The target surface covered here is a stretch of helices, loops and a short strand, where leucines and aromatic rings lie among charged side chains. It belongs to an ABC transporter domain-containing protein from Vagococcus salmoninarum, and the binder is a helical miniprotein of 65 residues.

Target sequence: MIELHNITVAYGKQQVLTDLTLTLNSGQIIGLVAPNGTGKSTFLHLLLNFIPPQSGKLLINQTLTYGSPKANRSIHQLITILPALEDLYPDLTGYEHLRLYQRLWQQPSSHLPQIIETLDMSAFLKLPVRRYSYGMRQRLALGMQLATNSPIMLMDEVMNGLDPSLVATVSQLLKDLAQEGKLIVIASHLLDNLEEISQRILFLNDQQVAYDWSKDNSQDSLSVSELYNEIYLQKRLKTKLS

Starting binder: MKKKERAKEIFSRLKKINSSHYFTYIYDVLMSSDKSDEEFLDIVALIAYSIDPDLYDEVQELKKE

Here is the predicted structure of the unmutated complex.
């Protein structure tokens, strides 16, 4: 699990979170929704210690505190992020990328065949990535993260470039991984998909968690799409009606 | 200087060429690992192949020592 204690963080001149206390528990998918991309990416980069907080502290598993170079090495063994497609190596094959991440996180290579089959990668895996389509690169990026077997997985727009049948397959895979004890944090614009797969969704607004949605909470009769409109858009509709 | 320490120097030069948060993240993972000299050099060579052919060649020569 990850704990945020009184976190304030900025991106450049923009203050993105102010005095935020939050706990992210293992064994679930947590969706992340914001009115713009900067808030979502800053939150993920904070969790990976790419961007240090201006104040407050972060903990992993109640004992691993962020802030030291030694802590960064431990953090990066426990937390992975979906590789950005521009950071793939164009001259390496897809298989070489999978092996790289499997070796970096010291995982058995015997797990790679199932990843390759699930993501339907066999036909292009031996080609250099410079020859890949956007969708092929997206499948490779997810396969690389899966090859780490990390207990905490951060994903920015994981479903982009996937056809509907593969979205369904990946959705089920992520639910299974969460049920096995992983913490998966997904930033996405696909609100219906987030509602389907997530146990919890954090709606970021005005430097805070404006709403903390829970799938098992029967108090909330609104869909995630309806909540998005209420939190980010409803102000405009109410003004027009008055 | 041990092979691994020389390979770490080569990898630090790769980091200067590609200073993204993503490369720093991979750098930290490799540097924190308990890998044999051979495994470490193999990984550095693989990454160097796509980034800098001169540094790739340096890693390959180091592996032969």
């Amino acid at each position: 699990m990850i704990e945020l204690h009184n976190i304030t963080v900025a991106y450049g001149k923009q203050q993105v979170l102010t005095d935020l206390t939050l706990t992210l528990n293992s064994g679930q998918i947590i969706g992340l929704v914001a009115p713009n991309g900067t808030g979502k990416s800053t939150f993920l980069h904070l969790l990976l210690n790419f961007i240090p907080p201006q104040s407050g502290k972060l903990l992993i598993n109640q004992t691993l505190t962020y802030g030291s170079p030694k802590a960064n090495r431990s953090i990066h063994q426990l937390i992975t992020i979906l590789p950005a497609l521009e950071d793939l190596y164009p001259d390496l094959t897809g298989y070489e990328h999978l092996r790289l991440y499997q070796r970096l996180w010291q995982q058995p290579s015997s797990h790679l065949p199932q990843i390759i089959e699930t993501l339907d990668m066999s036909a292009f895996l031996k080609l250099p990535v410079r020859r890949y389509s956007y969708g092929m690169r997206q499948r490779l990026a997810l396969g690389m993260q899966l090859a780490t077997n990390s207990p905490i997985m951060l994903m920015d727009e994981v479903m982009n470039g996937l056809d509907p049948s593969l979205v369904a397959t990946v959705s089920q895979l992520l639910k299974d991984l969460a049920q096995e004890g992983k913490l998966i944090v997904i930033a996405s614009h696909l609100l219906d998909n987030l509602e389907e797969i997530s146990q919890r969704i954090l709606f970021l607004n005005d430097q805070q968690v404006a709403y903390d949605w829970s799938k098992d909470n029967s108090q909330d009769s609104l869909s995630v799409s309806e909540l998005y409109n209420e939190i980010y858009l409803q102000k405009r509709l109410k003004t027009k009606l008055s | 200087m041990k092979k691994k320490e020389r390979a770490k120097e080569i990898f630090s030069r790769l980091k200067k060429i590609n200073s993204s948060h993503y490369f720093t993240y991979i750098y930290d993972v490799l540097m924190s690992s308990d890998k044999s000299d051979e495994e470490f050099l193999d990984i550095v060579a693989l990454i160097a192949y796509s980034i800098d052919p001169d540094l790739y060649d340096e890693v390959q020569e180091l592996k032969k020592e």

Every structure and every effect on binding described here is computed, not measured. Each trial mutates the binder and compares the result with the parent, the best design up to that point.

Problem 1. How should a variant with leucine 30 to phenylalanine and isoleucine 47 to serine rank against the parent?

Solution. Far below it in predicted binding. In the parent, Leu30 on helix 2 rests against target Leu104, and Ile47 on helix 3 against target Leu100. The variant cannot be placed reliably on the target, so its contacts are unknown. Added bulk at 30 or lost hydrophobic surface at 47 could be responsible.

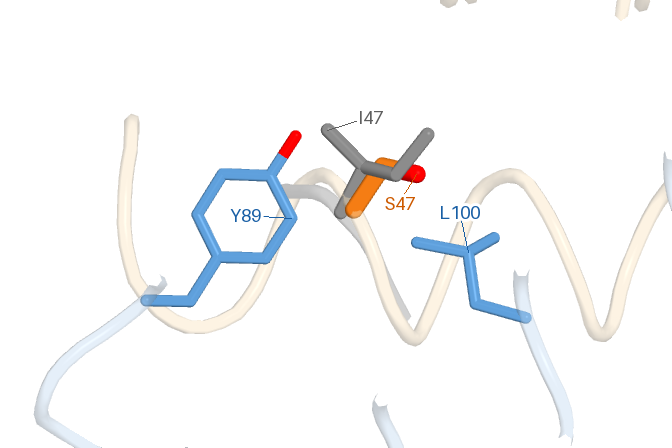
Isoleucine 47 to serine near target Tyr89 and Leu100, with the old side chain gray, the new one orange and target residues blue. In every panel, a dashed line is a polar contact in that particular model; the text follows the consensus of the predictions, so the two can differ.

Problem 2. Is glutamate 39 to tyrosine, with aspartate 42 to serine, a gain or a loss?

Solution. A large predicted loss. Both helix 3 acids form salt bridges with target Arg103. Tyr39 merely leans on that arginine, Ser42 hardly reaches it, and binder Lys35 loses its hydrogen bond to the arginine's backbone. Neutral side chains seem poor substitutes for charge pairing here.

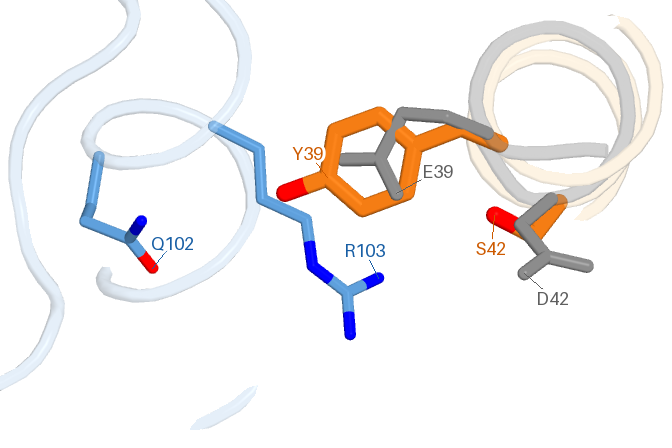
Glutamate 39 to tyrosine and aspartate 42 to serine, with target Gln102 and Arg103.

Problem 3. Does isoleucine 26 to tyrosine make binding tighter or looser?

Solution. Much looser, by prediction. Ile26 on helix 2 nestles among target Tyr101, Leu104 and Trp105. Tyrosine keeps only Tyr101, adding a hydrogen bond to it, while binder Tyr25 gains one to the target's Ile79 backbone. These bonds apparently cannot replace the fit of a compact hydrophobic side chain.

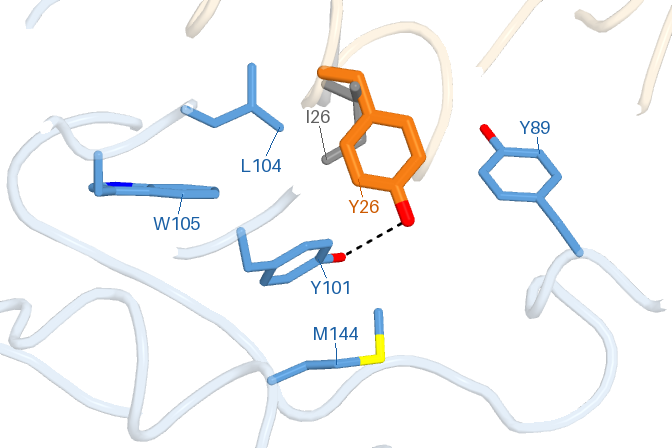
Isoleucine 26 to tyrosine, with target Tyr101, Leu104 and Trp105.

Problem 4. Where does tyrosine 22 to methionine, with aspartate 57 to lysine, rank?

Solution. Above the parent in predicted binding, so both mutations carry forward. Tyr22 on helix 2 contacts target Ile81, Ala84 and Asp87. Met22 instead lies along Asp87, Leu88 and Tyr89, and its backbone hydrogen-bonds to Asp87. Binder Tyr25 gains hydrogen bonds to the target's His76 and Ile79 backbones, though binder Ile26 loses target Trp105 and binder Ser32 its bond to target Gln77.

Flexible methionine may settle into this loop better than a rigid ring. Position 57, on helix 4, has no lasting target contact before or after, but its charge reversal could still contribute.

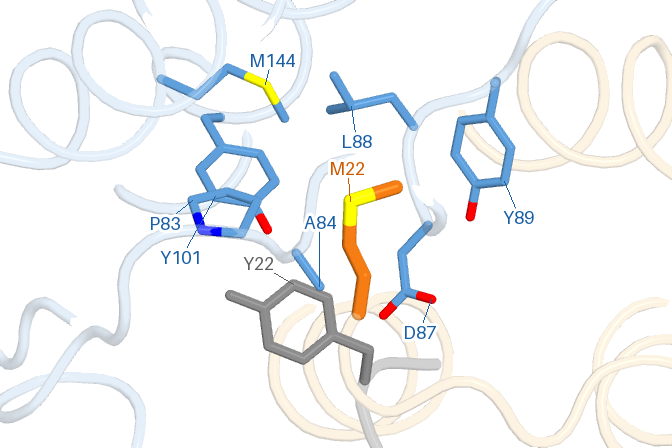
Tyrosine 22 to methionine, with target Ala84, Asp87, Leu88 and Tyr89.

Problem 5. Is glutamate 39 to lysine a gain or a loss?

Solution. A predicted loss. The salt bridge to target Arg103 disappears, and the lysine, now of like charge, only grazes it. This single mutation supports the inference from trial 2 that position 39 needs an acid.

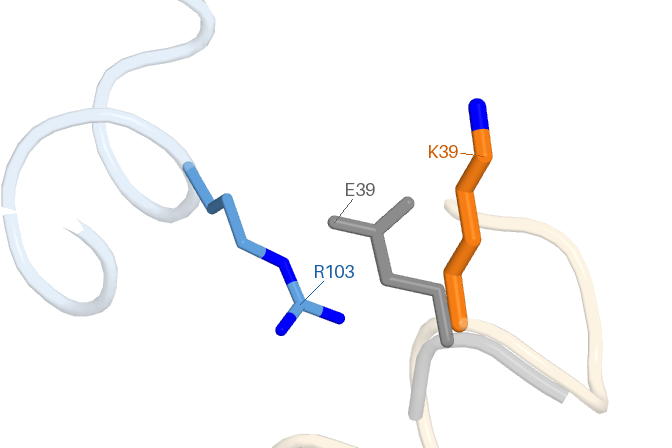
Glutamate 39 to lysine, with target Arg103.

Problem 6. With isoleucine 43 to valine and leucine 46 to tyrosine, is binding tighter or looser?

Solution. The model has it much looser. On helix 3, Ile43 lies against target Arg103, and Leu46 against target Leu92, Glu96 and Leu100. Val43 shifts to Leu100, while Tyr46 just brushes Leu92, Glu96 and Arg103. Binder Tyr25 also loses its bond to the target's His76 backbone. The ring probably fits poorly, but this pair cannot apportion the loss.

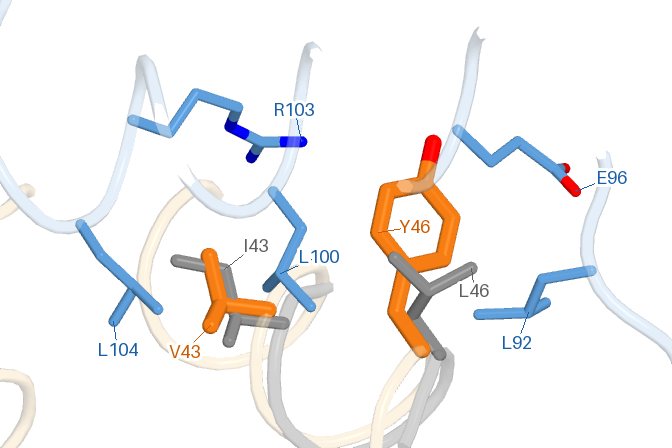
Isoleucine 43 to valine and leucine 46 to tyrosine, with target Leu92, Glu96, Leu100 and Arg103.

Problem 7. How does serine 32 to glycine rank?

Solution. Level with the parent in predicted binding, and the parent stays. Ser32 on helix 2 touches target Arg73, which glycine scarcely reaches. That small contact seems to contribute little.

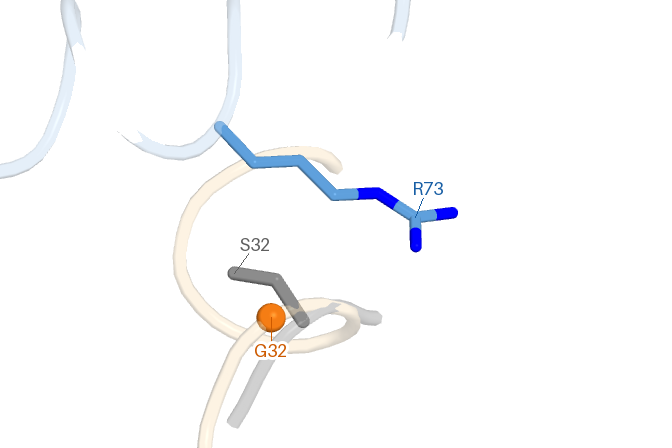
Serine 32 to glycine, with target Arg73.

Problem 8. Is isoleucine 43 to valine, alone, a gain or a loss?

Solution. A loss, as computed. One carbon shorter, valine trades firm contact with target Arg103 for glancing ones with Leu100, Arg103 and Leu104, so reach appears to matter. The loss is smaller than in trial 6, suggesting that binder Tyr46 adds its own cost there.

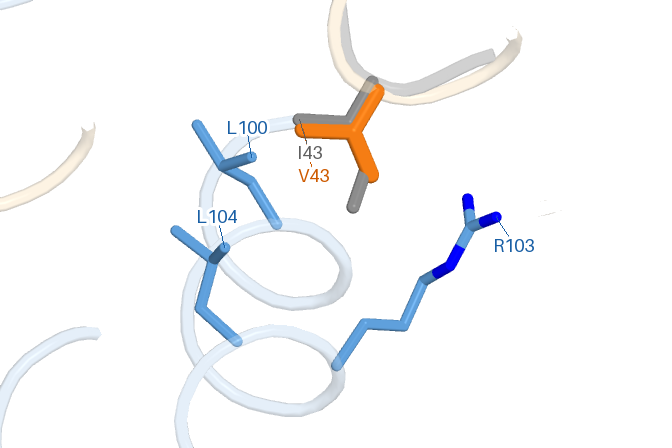
Isoleucine 43 to valine, with target Leu100, Arg103 and Leu104.

Problem 9. Does leucine 30 to isoleucine tighten or loosen binding?

Solution. It is predicted to loosen it greatly. Both isomers sit against target Leu104, and binder Met22 even gains target Met144, so the contacts do not explain the result. Isoleucine branches closer to the backbone and suits helices less well. Leucine's particular shape may matter, which would also fit trial 1.

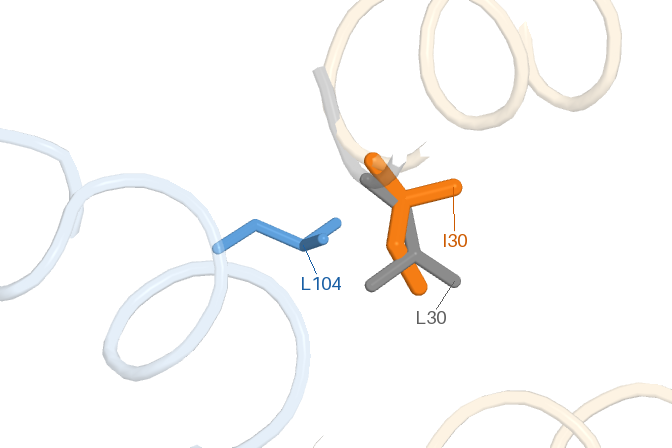
Leucine 30 to isoleucine, with target Leu104.

Problem 10. Where does tyrosine 25 to glutamine rank?

Solution. Above the parent in modelled binding, and it becomes the new parent. Tyr25 on helix 2 contacts target Phe50, His76, Thr80 and Trp105, hydrogen-bonding to the backbones of His76 and Ile79. Gln25 keeps only the His76 and Trp105 contacts and the Ile79 bond. Binder Thr24 takes up target Phe50, while binder Met22 loses its backbone bond to target Asp87.

Lost contacts do not themselves explain a gain. Possibly the slimmer amide satisfies the target's backbone with less crowding than a ring.

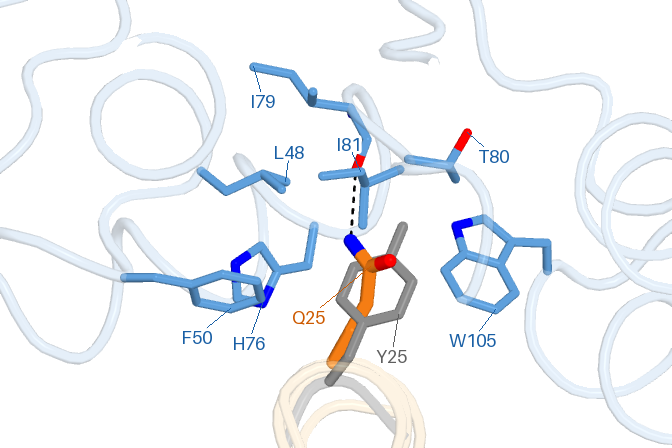
Tyrosine 25 to glutamine, with target Phe50, His76, Ile79, Thr80 and Trp105.

Problem 11. Is serine 33 to alanine, with leucine 46 to tyrosine, a gain or a loss?

Solution. The prediction is a loss. Loop position 33 only skims target Gln106 with either side chain. Tyr46 exchanges leucine's close fit against target Leu92 and Leu100 for faint contacts with these, Glu96 and Arg103. That makes it the likelier cause, although it is not tested alone.

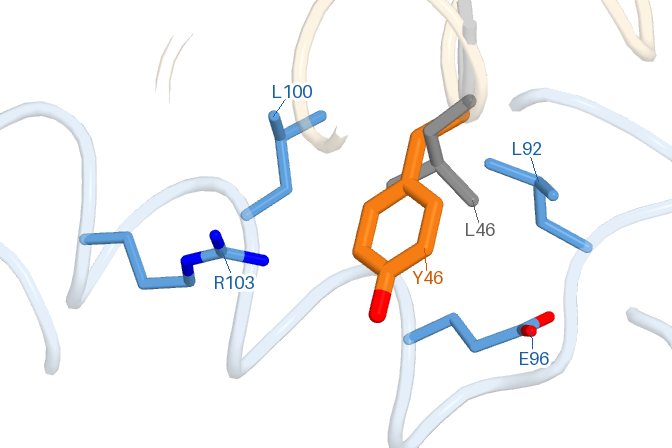
Leucine 46 to tyrosine, with target Leu92, Glu96, Leu100 and Arg103.

Problem 12. Does serine 50 to glutamine bind more tightly or more loosely?

Solution. Neither; predicted binding is similar, and serine stays. On helix 3, the longer glutamine keeps target Tyr89 and reaches Leu92, and binder Met22 regains its bond to target Asp87. However, binder Ile47 and Ile51 lose target Leu100 and Tyr89, respectively. The changes seem to cancel.

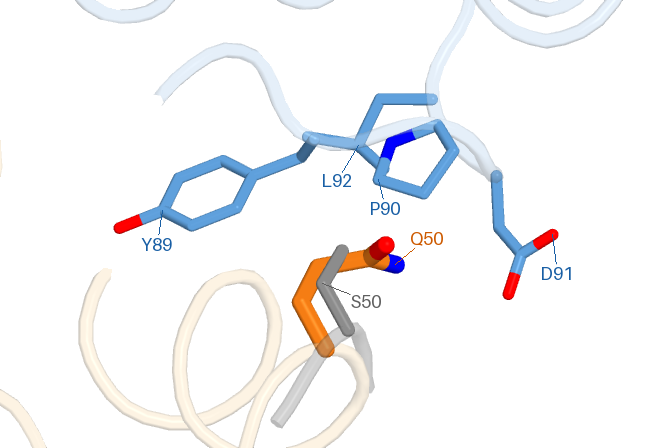
Serine 50 to glutamine, with target Tyr89 and Leu92.

Problem 13. How does histidine 21 to arginine, with lysine 35 to tyrosine, rank?

Solution. Level in predicted binding, so neither is kept. Arg21 on helix 2 retains contact with target His45 and Phe50 but lacks histidine's hydrogen bond to His45. In the loop, Tyr35 moves lysine's hydrogen bond from the target's Arg103 backbone to that of Leu104, and rests against Leu104 and Gln106. Binder Met22, Gln25 and Ser32 gain hydrogen bonds too, without net benefit. Both positions may be tolerant, or their effects may offset.

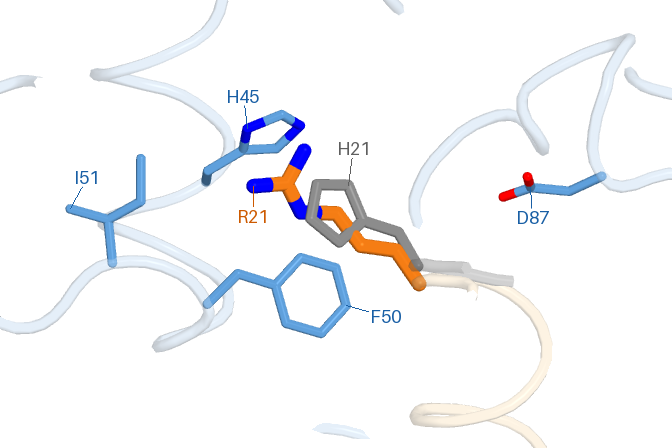
Histidine 21 to arginine, with target His45 and Phe50.

Problem 14. Is valine 29 to tryptophan a gain or a loss?

Solution. A large computed loss. Val29 on helix 2 fits among target His76, Leu104 and Trp105. Tryptophan keeps Leu104, bonds to its backbone and reaches Gln77, but abandons His76 and Trp105. The indole is probably too big for the hollow that valine fills.

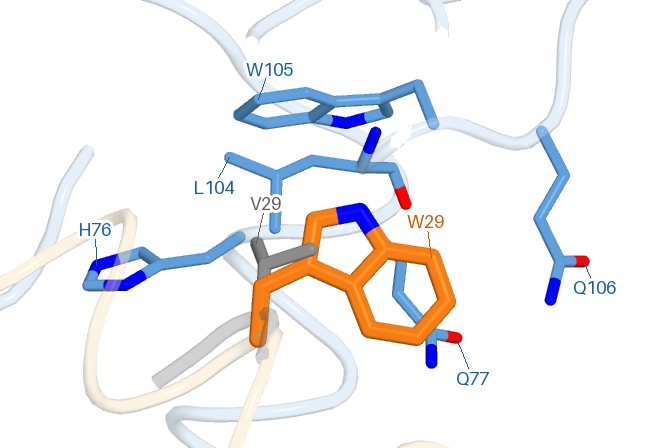
Valine 29 to tryptophan, with target His76, Gln77, Leu104 and Trp105.

Problem 15. Do aspartate 42 to threonine and leucine 46 to phenylalanine tighten or loosen binding?

Solution. They loosen it in the model. Thr42 cannot form aspartate's salt bridge with target Arg103. Phe46 loses target Leu100 and only grazes Leu92, Glu96 and Arg103. Binder Ile43 and Ile47 also lose their target contacts with Arg103 and Leu100, though binder Tyr49 gains target Asp91. Either mutation could be responsible, but phenylalanine's poor fit suggests that the difficulty at 46 lies in the ring rather than tyrosine's hydroxyl.

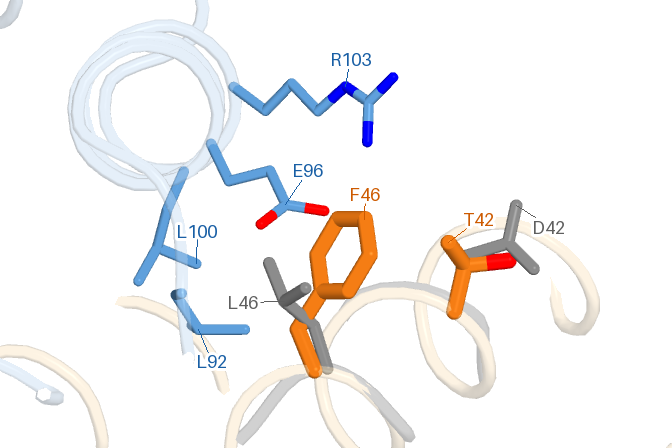
Aspartate 42 to threonine and leucine 46 to phenylalanine, with target Leu92, Glu96, Leu100 and Arg103.

Problem 16. Where does aspartate 28 to asparagine, with serine 50 to glutamine, rank?

Solution. Level with the parent, by prediction, and neither carries forward. Asn28 on helix 2 preserves aspartate's hydrogen bond to target His76 but loses contact with Asn72. Gln50 repeats the exchanges of trial 12. Since that mutation is neutral alone, the charge at 28 appears dispensable.

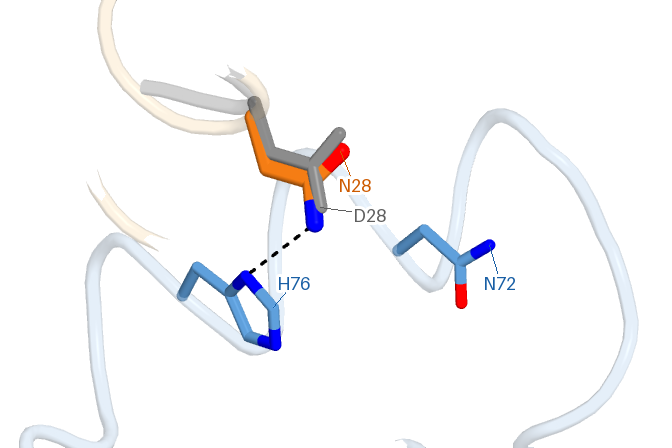
Aspartate 28 to asparagine, with target Asn72 and His76.

Problem 17. In the present parent, is serine 32 to glycine a gain or a loss?

Solution. A predicted wash, so serine remains. As in trial 7, contact with target Arg73 fades at no evident cost.

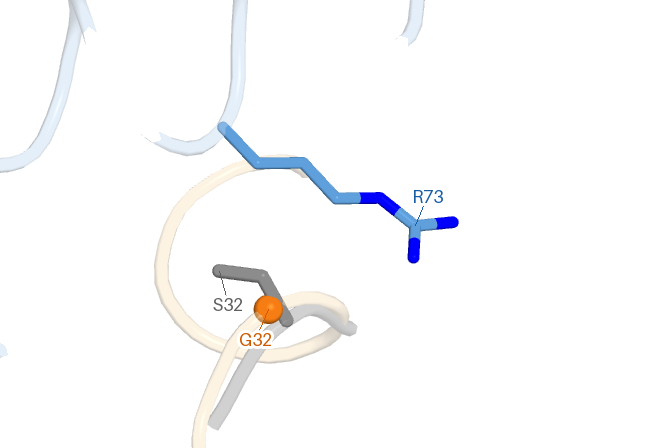
Serine 32 to glycine, with target Arg73.

Problem 18. Does threonine 24 to leucine bind more tightly or more loosely?

Solution. It is expected to bind about as well, and threonine stays. Either side chain on helix 2 lies against target Phe50. Leucine finds no new partner, so its extra hydrophobic surface seems to go unused.

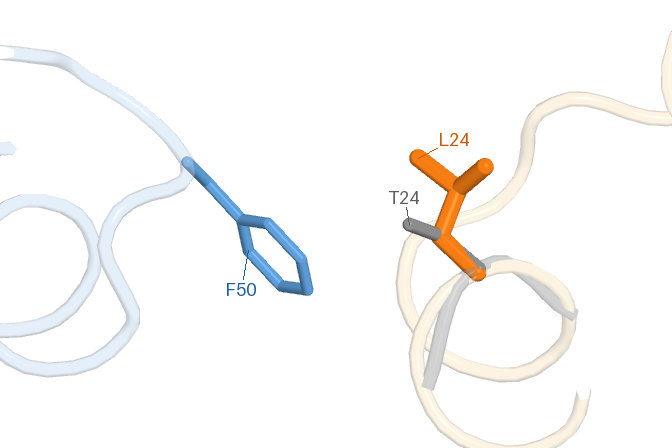
Threonine 24 to leucine, with target Phe50.

The best design overall comes from trial 10 and carries tyrosine 22 to methionine, tyrosine 25 to glutamine and aspartate 57 to lysine. Its predicted binding is far better than the starting binder's, and its interface is modelled with confidence.

Final binder: MKKKERAKEIFSRLKKINSSHMFTQIYDVLMSSDKSDEEFLDIVALIAYSIDPDLYKEVQELKKE

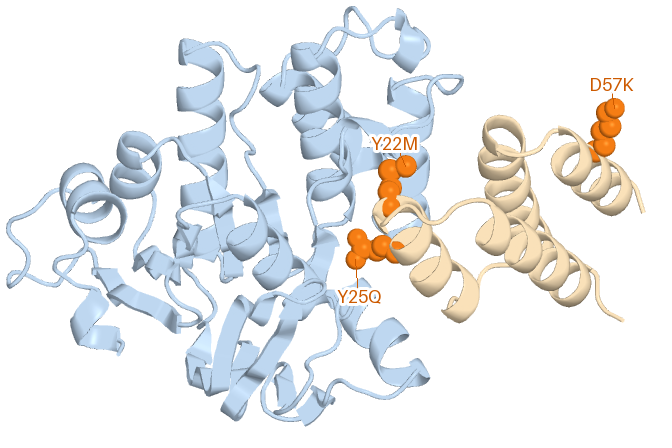
The final complex, with the target pale blue, the binder pale orange and side chains that differ from the start as orange spheres.

For this target, the predictions favor closely fitted aliphatic side chains at the center of the interface. Binder Ile26, Val29 and Leu30 cover the target patch around Tyr101, Leu104 and Trp105, while binder Ile43, Leu46 and Ile47 continue across target Leu92, Leu100 and Arg103. They also favor acids facing target Arg103, most clearly at binder position 39, since 42 changes only alongside other mutations. Glutamine is preferred at 25, where it bonds to the target's Ile79 backbone, and probably methionine at 22, along target Asp87 to Tyr89.

Binder positions 24, 28, 32 and 50, and perhaps 21 and 35, accept the alternatives tried without predicted gain. The changes to avoid, by these predictions, are aromatic rings at 26, 29 and probably 46, a positive charge at 39, and even the modest swaps to isoleucine at 30 and valine at 43.